Q: The target is the molybdopterin synthase sulfur carrier subunit from Halobacteriales: MLVDVRLEGALVARAGARRATVSVPEDATLDDVVAALAEEYGPQVRPAILEADRLRTDTIAVRESHDSRERLSSNSQVRSGDTVRFQMRAR

The starting binder is a nanobody: EVQLVESGGGLVQPGGSLRLSCAASGFTVSSYGMGWFRQAPGQEREFVAAISGEEGETDYSDSAEGRFTISRDNAKNTVYLQMNSLKPEDTGVYFCARWGPSTGTPGRFVWGQGTQVTVSS

Folding the sequences together gives this model.
Amino acid sequence: MLVDVRLEGALVARAGARRATVSVPEDATLDDVVAALAEEYGPQVRPAILEADRLRTDTIAVRESHDSRERLSSNSQVRSGDTVRFQMRAR
Amino acid sequence: EVQLVESGGGLVQPGGSLRLSCAASGFTVSSYGMGWFRQAPGQEREFVAAISGEEGETDYSDSAEGRFTISRDNAKNTVYLQMNSLKPEDTGVYFCARWGPSTGTPGRFVWGQGTQVTVSS
């Protein structure tokens, strides 16, 4: 399935793009989305978002649907048609 | 043909500075993500620094933060890495790289040939 990804701040430097579309398996988790980003954009991407099996403490992941936003963890499942946004925490 | 040519490596004492250059041809540096990786003998290439396309946003590895500065000169189509406070663990071959365009479909990941940096007494 296809998942739309939005990146902000320093993550744009890591990926080289603010928007991406990645292909993940059905029943994929956010961790799989990050793995797919790294496959497309390079090995520098994963360590900018995850530390071990968890989001870095300065990184927030949000599912954006038509009328809702939901904060995600690395093991949250993603859905077809969702937009996943990675944000840096405010300083 | 897309090419990245690194220069500026050398031998330097601990605490010293070097500036690396990455001259690009075959594409416009401001249209792509670009940056630097390094590789010590027997190790995998590790990320050092990145700069985004048109916005020029930057990010650094934990080991580079506060000591290294990535920059870009669009008129010269060149990316730089200023390395200060160099340590022996910074020793390795430094590779310039280009990845994904700022917009559109991801482009081909491209490496330069590398430039040797040696930090030793």
């Amino acid at each position: 399935m296809l998942v739309d990804v939005r990146l902000e701040g320093a993550l744009v430097a890591r990926a080289g793009a603010r928007r991406a579309t990645v292909s993940v398996p059905e029943d994929a988790t956010l961790d799989d989305v990050v793995a797919a980003l790294a496959e497309e954009y390079g090995p520098q991407v994963r360590p900018a978002i995850l530390e071990a099996d968890r989001l870095r403490t300065d990184t927030i992941a949000v599912r954006e649907s038509h009328d809702s936003r939901e904060r995600l963890s690395s093991n949250s499942q993603v859905r077809s048609g969702d937009t996943v946004r990675f944000q840096m925490r405010a300083r | 043909e897309v090419q990245l040519v690194e220069s500026g490596g050398g031998l330097v004492q601990p605490g010293g500075s070097l500036r690396l250059s990455c001259a690009a041809s075959g594409f416009t540096v401001s249209s792509y993500g670009m940056g630097w990786f390094r590789q010590a003998p027997g190790q995998e290439r590790e990320f050092v620094a990145a700069i985004s396309g048109e916005e020029g946003e930057t990010d650094y590895s934990d080991s580079a933060e506060g000591r290294f500065t990535i920059s870009r000169d669009n008129a010269k189509n060149t990316v730089y890495l200023q390395m200060n406070s160099l340590k022996p663990e910074d020793t390795g071959v430094y590779f310039c790289a280009r990845w994904g365009p700022s917009t559109g479909t991801p482009g081909r990941f491209v490496w330069g040939q590398g430039t040797q940096v040696t930090v030793s007494s």

Where do they meet?

A: Mainly at the target's helix around V12 to A15, the following loop from G16 to R18, and a patch from E40 to Q44. Numbering is sequential along each chain. All structures and outcomes here are predictions, with no affinity measurements behind them. Each variant is compared with the parent, the best design so far.

Q: The binder's S52, in CDR2, rests against target V12, and its P106, in CDR3, against target Y41. What does S52M+P106L do?

A: It ranks far lower, and no reliable binding arrangement emerges. Methionine may crowd the helix, but the two mutations cannot be judged separately.

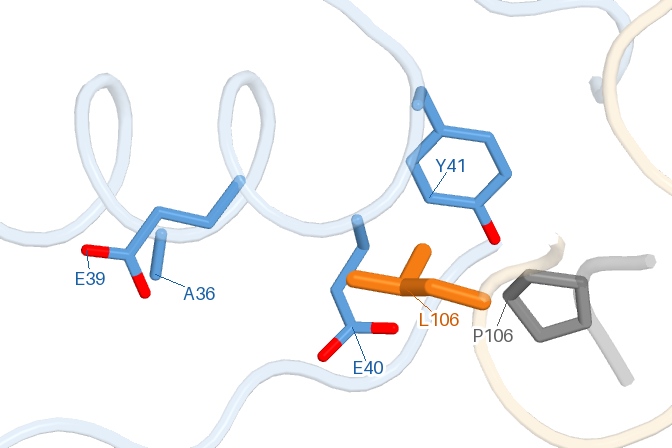
P106L near target E40 and Y41, with the old side chain gray, the new one orange and target residues blue. Here and below, any dashes link polar atoms that lie close in one sampled model; a bond that most other predictions lack is treated as absent in the text.

Q: And A50V, where the CDR2 alanine sits against target A13?

A: This is expected to reduce affinity sharply. The binder can no longer be placed with confidence, suggesting too little room for a branched side chain.

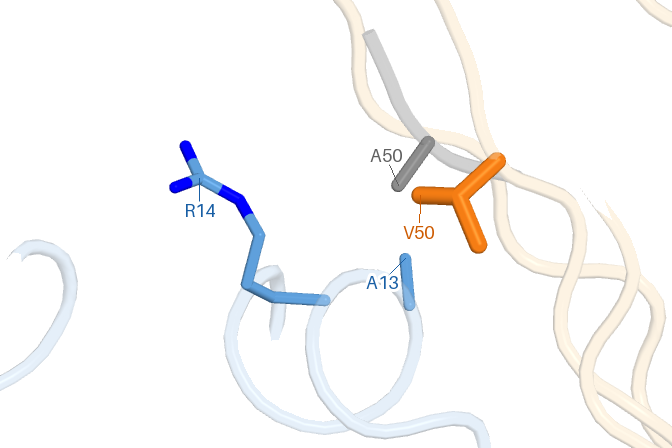
A50V beside target A13 and R14.

Q: What about P106M, replacing the proline on target Y41?

A: The rank is essentially unchanged, so the parent stays. Methionine lies against target E40 instead, and binder P101 gains contact with target A17. Proline itself seems dispensable here.

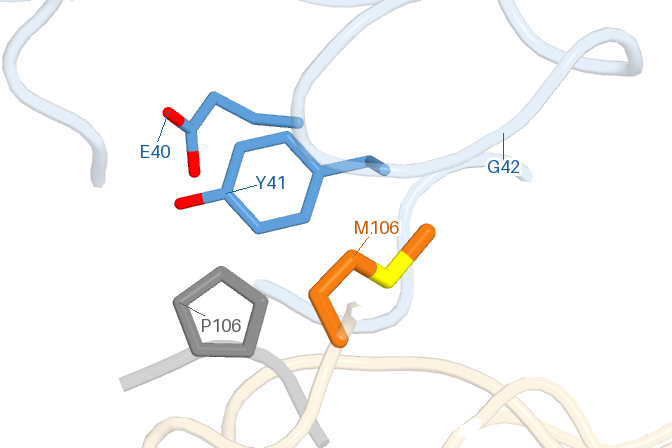
P106M with target E40, Y41 and G42.

Q: Binder E57 contacts target G9 and V12, while binder F109 covers target G42. How does E57D+F109I fare?

A: About level with the parent, and it is not kept. D57 forms a salt bridge with target R18, I109 has no lasting target contact, and binder W99 settles against target R14. Gains and losses may cancel.

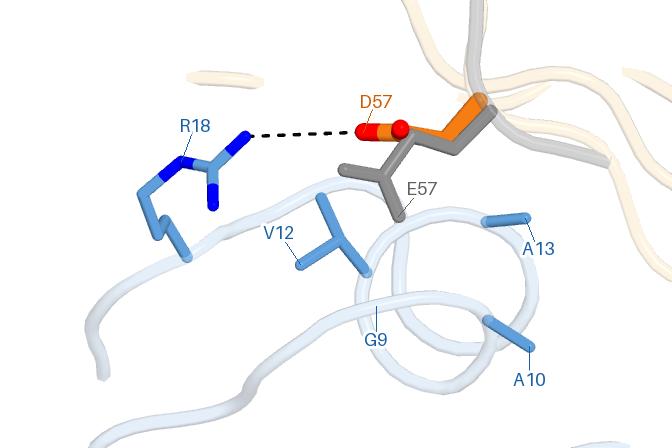
E57D among target G9, V12 and R18.

Q: What if that glutamate by target G9 and V12 becomes serine, E57S?

A: The predicted effect is negative, and the binding geometry is uncertain. Since aspartate appears tolerated, a negative charge near target R18 may be what matters.

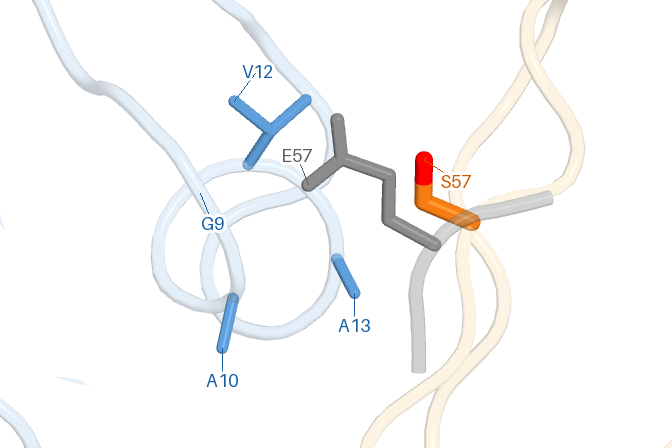
E57S near target G9 and V12.

Q: And A50Y+E57Y, at the positions facing target A13, G9 and V12?

A: It is predicted to impair binding severely, leaving no convincing complex. Crowding at binder position 50 would fit the valine result, though the charge at 57 is also gone.

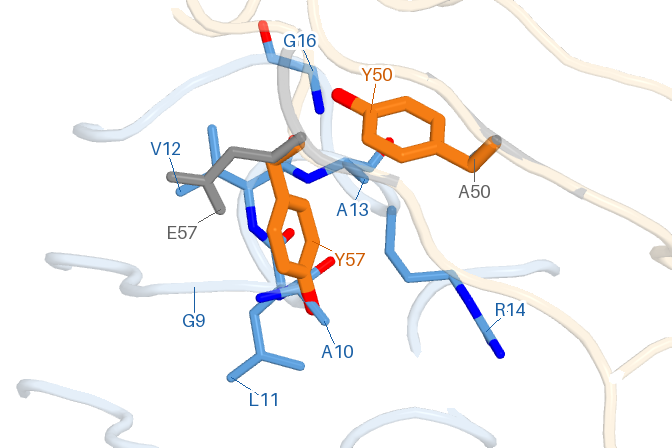
A50Y and E57Y with target G9, V12 and A13.

Q: Binder T58 only grazes target A10 and A13, as binder P101 does target G16 and A17. What comes of T58S+P101I?

A: It ranks higher and becomes the parent. Both new residues still just brush the same neighbors. Binder P106 gains contact with target E40, while binder W99 loses its packing against target Q44. These contacts do not clearly explain the gain, and neither mutation can take sole credit.

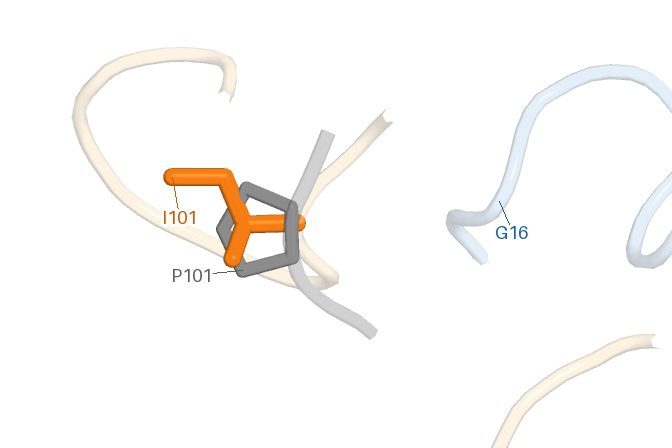
P101I beside target G16.

Q: With that isoleucine just brushing target G16 and A17, what does I101F do?

A: It is expected to enhance affinity and is carried forward. F101 makes a backbone-to-backbone hydrogen bond with target G16, although binder E55 loses its salt bridge to target R18. The ring cannot make that hydrogen bond itself, so it probably helps by positioning CDR3.

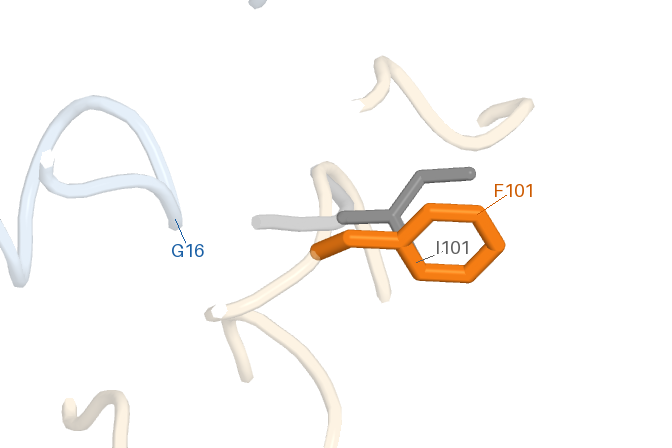
I101F beside target G16.

Q: In CDR1, G33 has only a glancing contact with target G16. What about G33S?

A: This is predicted to improve binding, giving a new parent. Serine hydrogen-bonds to the backbone of target V12 and A13, while binder D59 loses some packing against target R14. A small hydroxyl group likely suits the exposed backbone near the helix end.

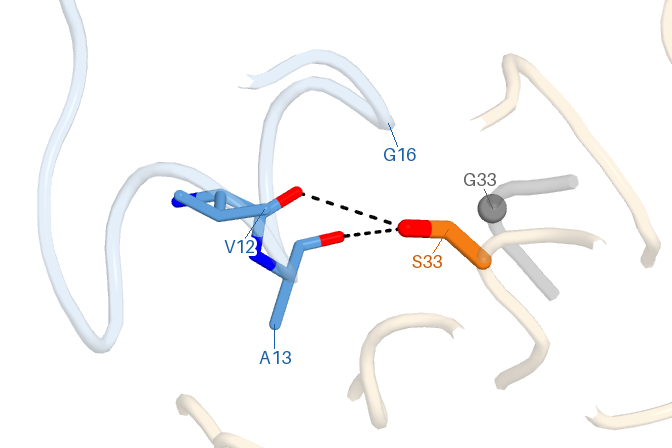
G33S with target V12, A13 and G16.

Q: Binder I51 skims target A13, and F101 bonds to target G16. How does I51V+F101W compare?

A: The predicted effect is neutral, so the parent stands. V51 still skims A13. W101 keeps the backbone bond and adds packing against target V12 and G16, and binder P106 contacts target E40. However, binder S33 loses its bond to V12, which may offset these gains.

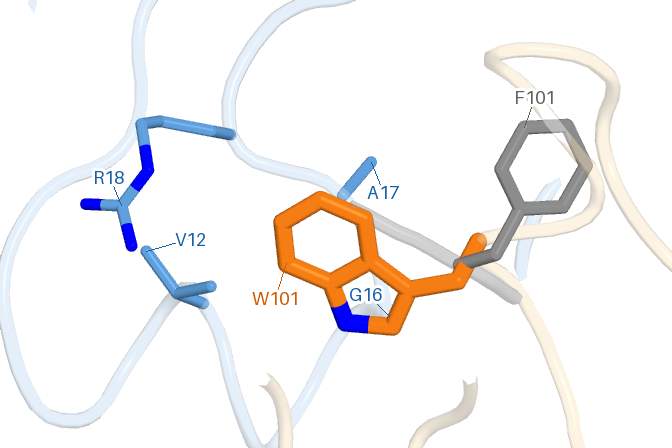
F101W near target V12, G16 and R18.

Q: And S33W, replacing the serine bonded to target V12 and A13?

A: It ranks far lower, with no dependable fit to the target. Tryptophan removes the hydroxyl and is probably much too large for this spot.

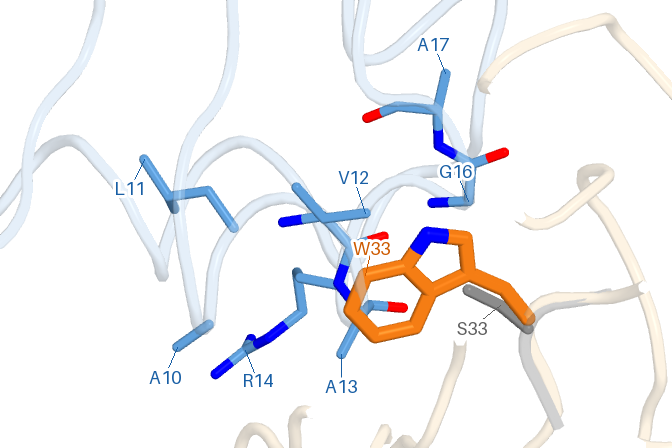
S33W with target V12, A13 and G16.

Q: Binder G100 lightly touches target A15 and G16, and P106 lies on target Y41. What follows from G100L+P106Y?

A: A large reduction in affinity is expected. The binder sits differently, with L100 making no stable target contact and Y106 only grazing target Y41, P43 and Q44. Losing glycine may distort CDR3, but the tyrosine could also contribute.

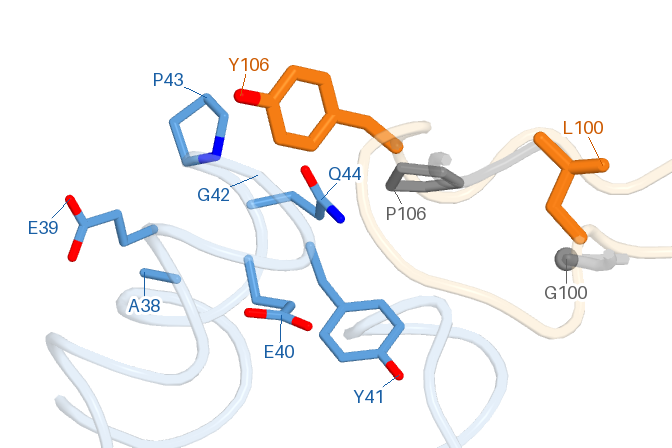
G100L and P106Y with target Y41, P43 and Q44.

Q: The parent's D59 touches target A10 and forms salt bridges with target R14 and R91. What about D59F+G100Y, which also replaces the glycine by target A15 and G16?

A: The predicted effect is strongly negative, and the complex is poorly defined. Phenylalanine cannot form those salt bridges, and tyrosine may strain the loop; either could be responsible.

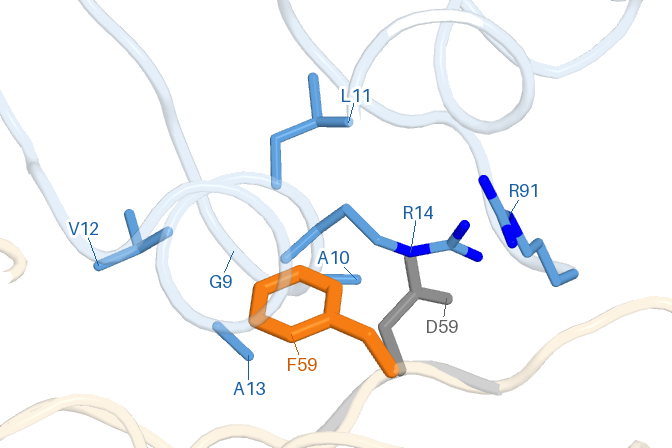
D59F near target A10, R14 and R91.

Q: How does S33N fare, at the serine that bonds to the backbone of target V12 and A13?

A: It ranks lower. Asparagine keeps the A13 bond and leans on target G16, and binder D59 regains packing against target R14. But the V12 bond disappears, as does the bond from binder F101 to G16. The larger side chain may displace the neighboring CDR3.

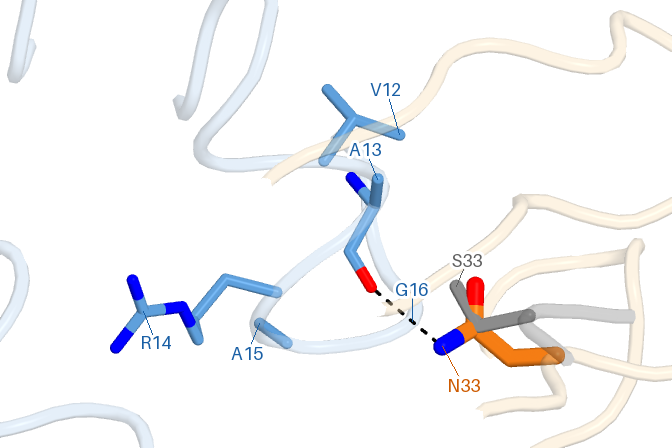
S33N alongside target V12 to G16.

Q: Binder W99 hydrogen-bonds to the backbone of target R14. What does W99R do?

A: It is predicted to impair binding greatly, and no trustworthy arrangement results. Arginine can donate hydrogen bonds, but it lacks the broad ring and brings positive charge near R14, both plausible costs.

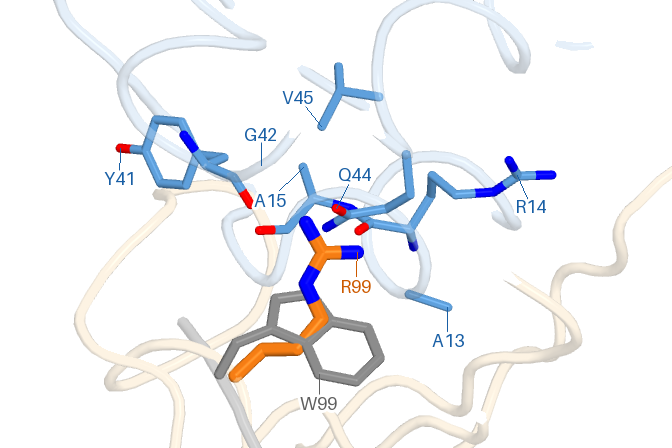
W99R among target R14, A15, Y41 and Q44.

Q: S58T+W99F restores the threonine near target A10 and A13 and replaces the same tryptophan. What happens?

A: It ranks much lower. The binder adopts another orientation, where T58 has no persistent target contact and F99 just reaches target G16 and R18. Threonine was compatible with the starting arrangement, so losing tryptophan's size and ring NH is the likelier cause, though this is not isolated.

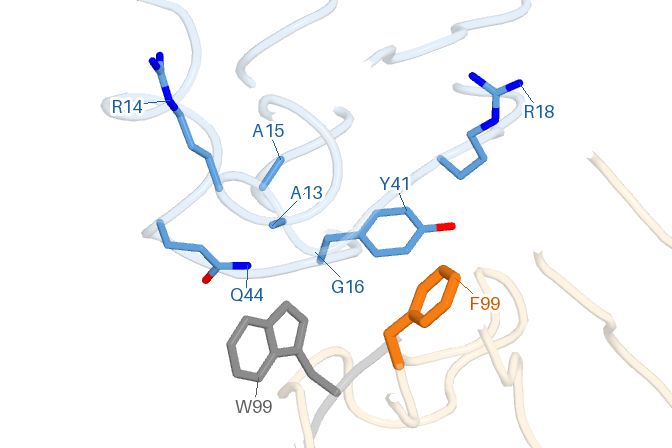
W99F with target R14, G16 and R18.

Q: Binder I51 skims target A13, and in the current parent E55 again pairs with target R18. What about I51F+E55V?

A: Affinity is expected to fall steeply, and the binder has no clear placement. Valine cannot form the salt bridge, and a bulky ring at 51 may disturb CDR2; their shares are unknown.

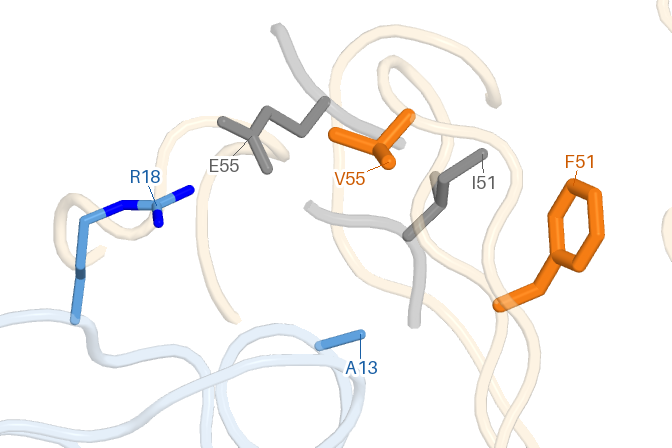
I51F and E55V with target A13 and R18.

Q: And F109N, at the ring covering target G42?

A: The predicted effect is large and negative. Asparagine holds no consistent target contact, yet neither does isoleucine in the neutral E57D+F109I variant. Hydrophobic character may therefore matter more than the G42 contact, perhaps by supporting the shape of CDR3.

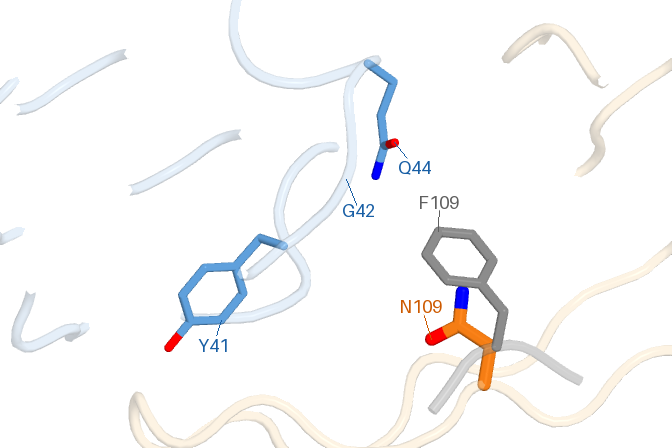
F109N near target Y41, G42 and Q44.

Q: Which design ranks highest overall?

A: The one carrying G33S+T58S+P101F, which ranks far above the start, with a moderately confident predicted interface: EVQLVESGGGLVQPGGSLRLSCAASGFTVSSYSMGWFRQAPGQEREFVAAISGEEGESDYSDSAEGRFTISRDNAKNTVYLQMNSLKPEDTGVYFCARWGFSTGTPGRFVWGQGTQVTVSS

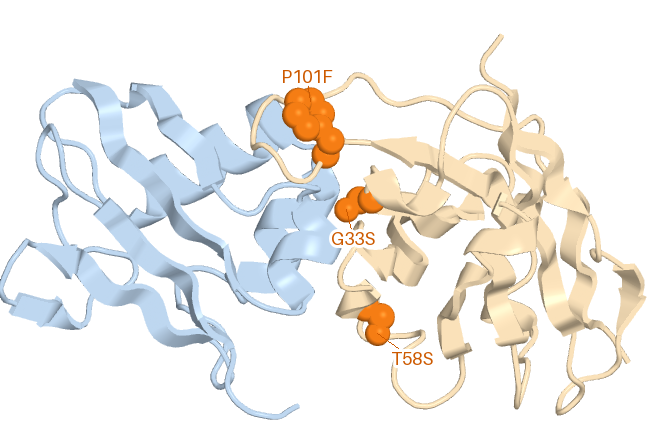
The final complex, with the target pale blue, the binder pale orange and side chains that differ from the start as orange spheres.

Q: So what does this target want from a binder?

A: The predictions favor small side chains against its helix and hydrogen bonds to its backbone. On the binder, that means serine at 33, alanine at 50, tryptophan at 99, and phenylalanine or apparently tryptophan at 101. Acidic residues surround these in the modelled complex: binder E55 and E57 pair with target R18, D59 with target R14 and R91, and D62 with target R56, although only position 57 is varied alone. Framework F37 and F47, never varied, rest against target Q44.

The predictions also favor a hydrophobic residue at binder position 109, while 106 accepts proline or methionine. They argue against extra bulk at 33 or 50, serine at 57, arginine at 99 and asparagine at 109. Large residues at 51, 52 or 100 look risky too, but that evidence comes only from paired mutations.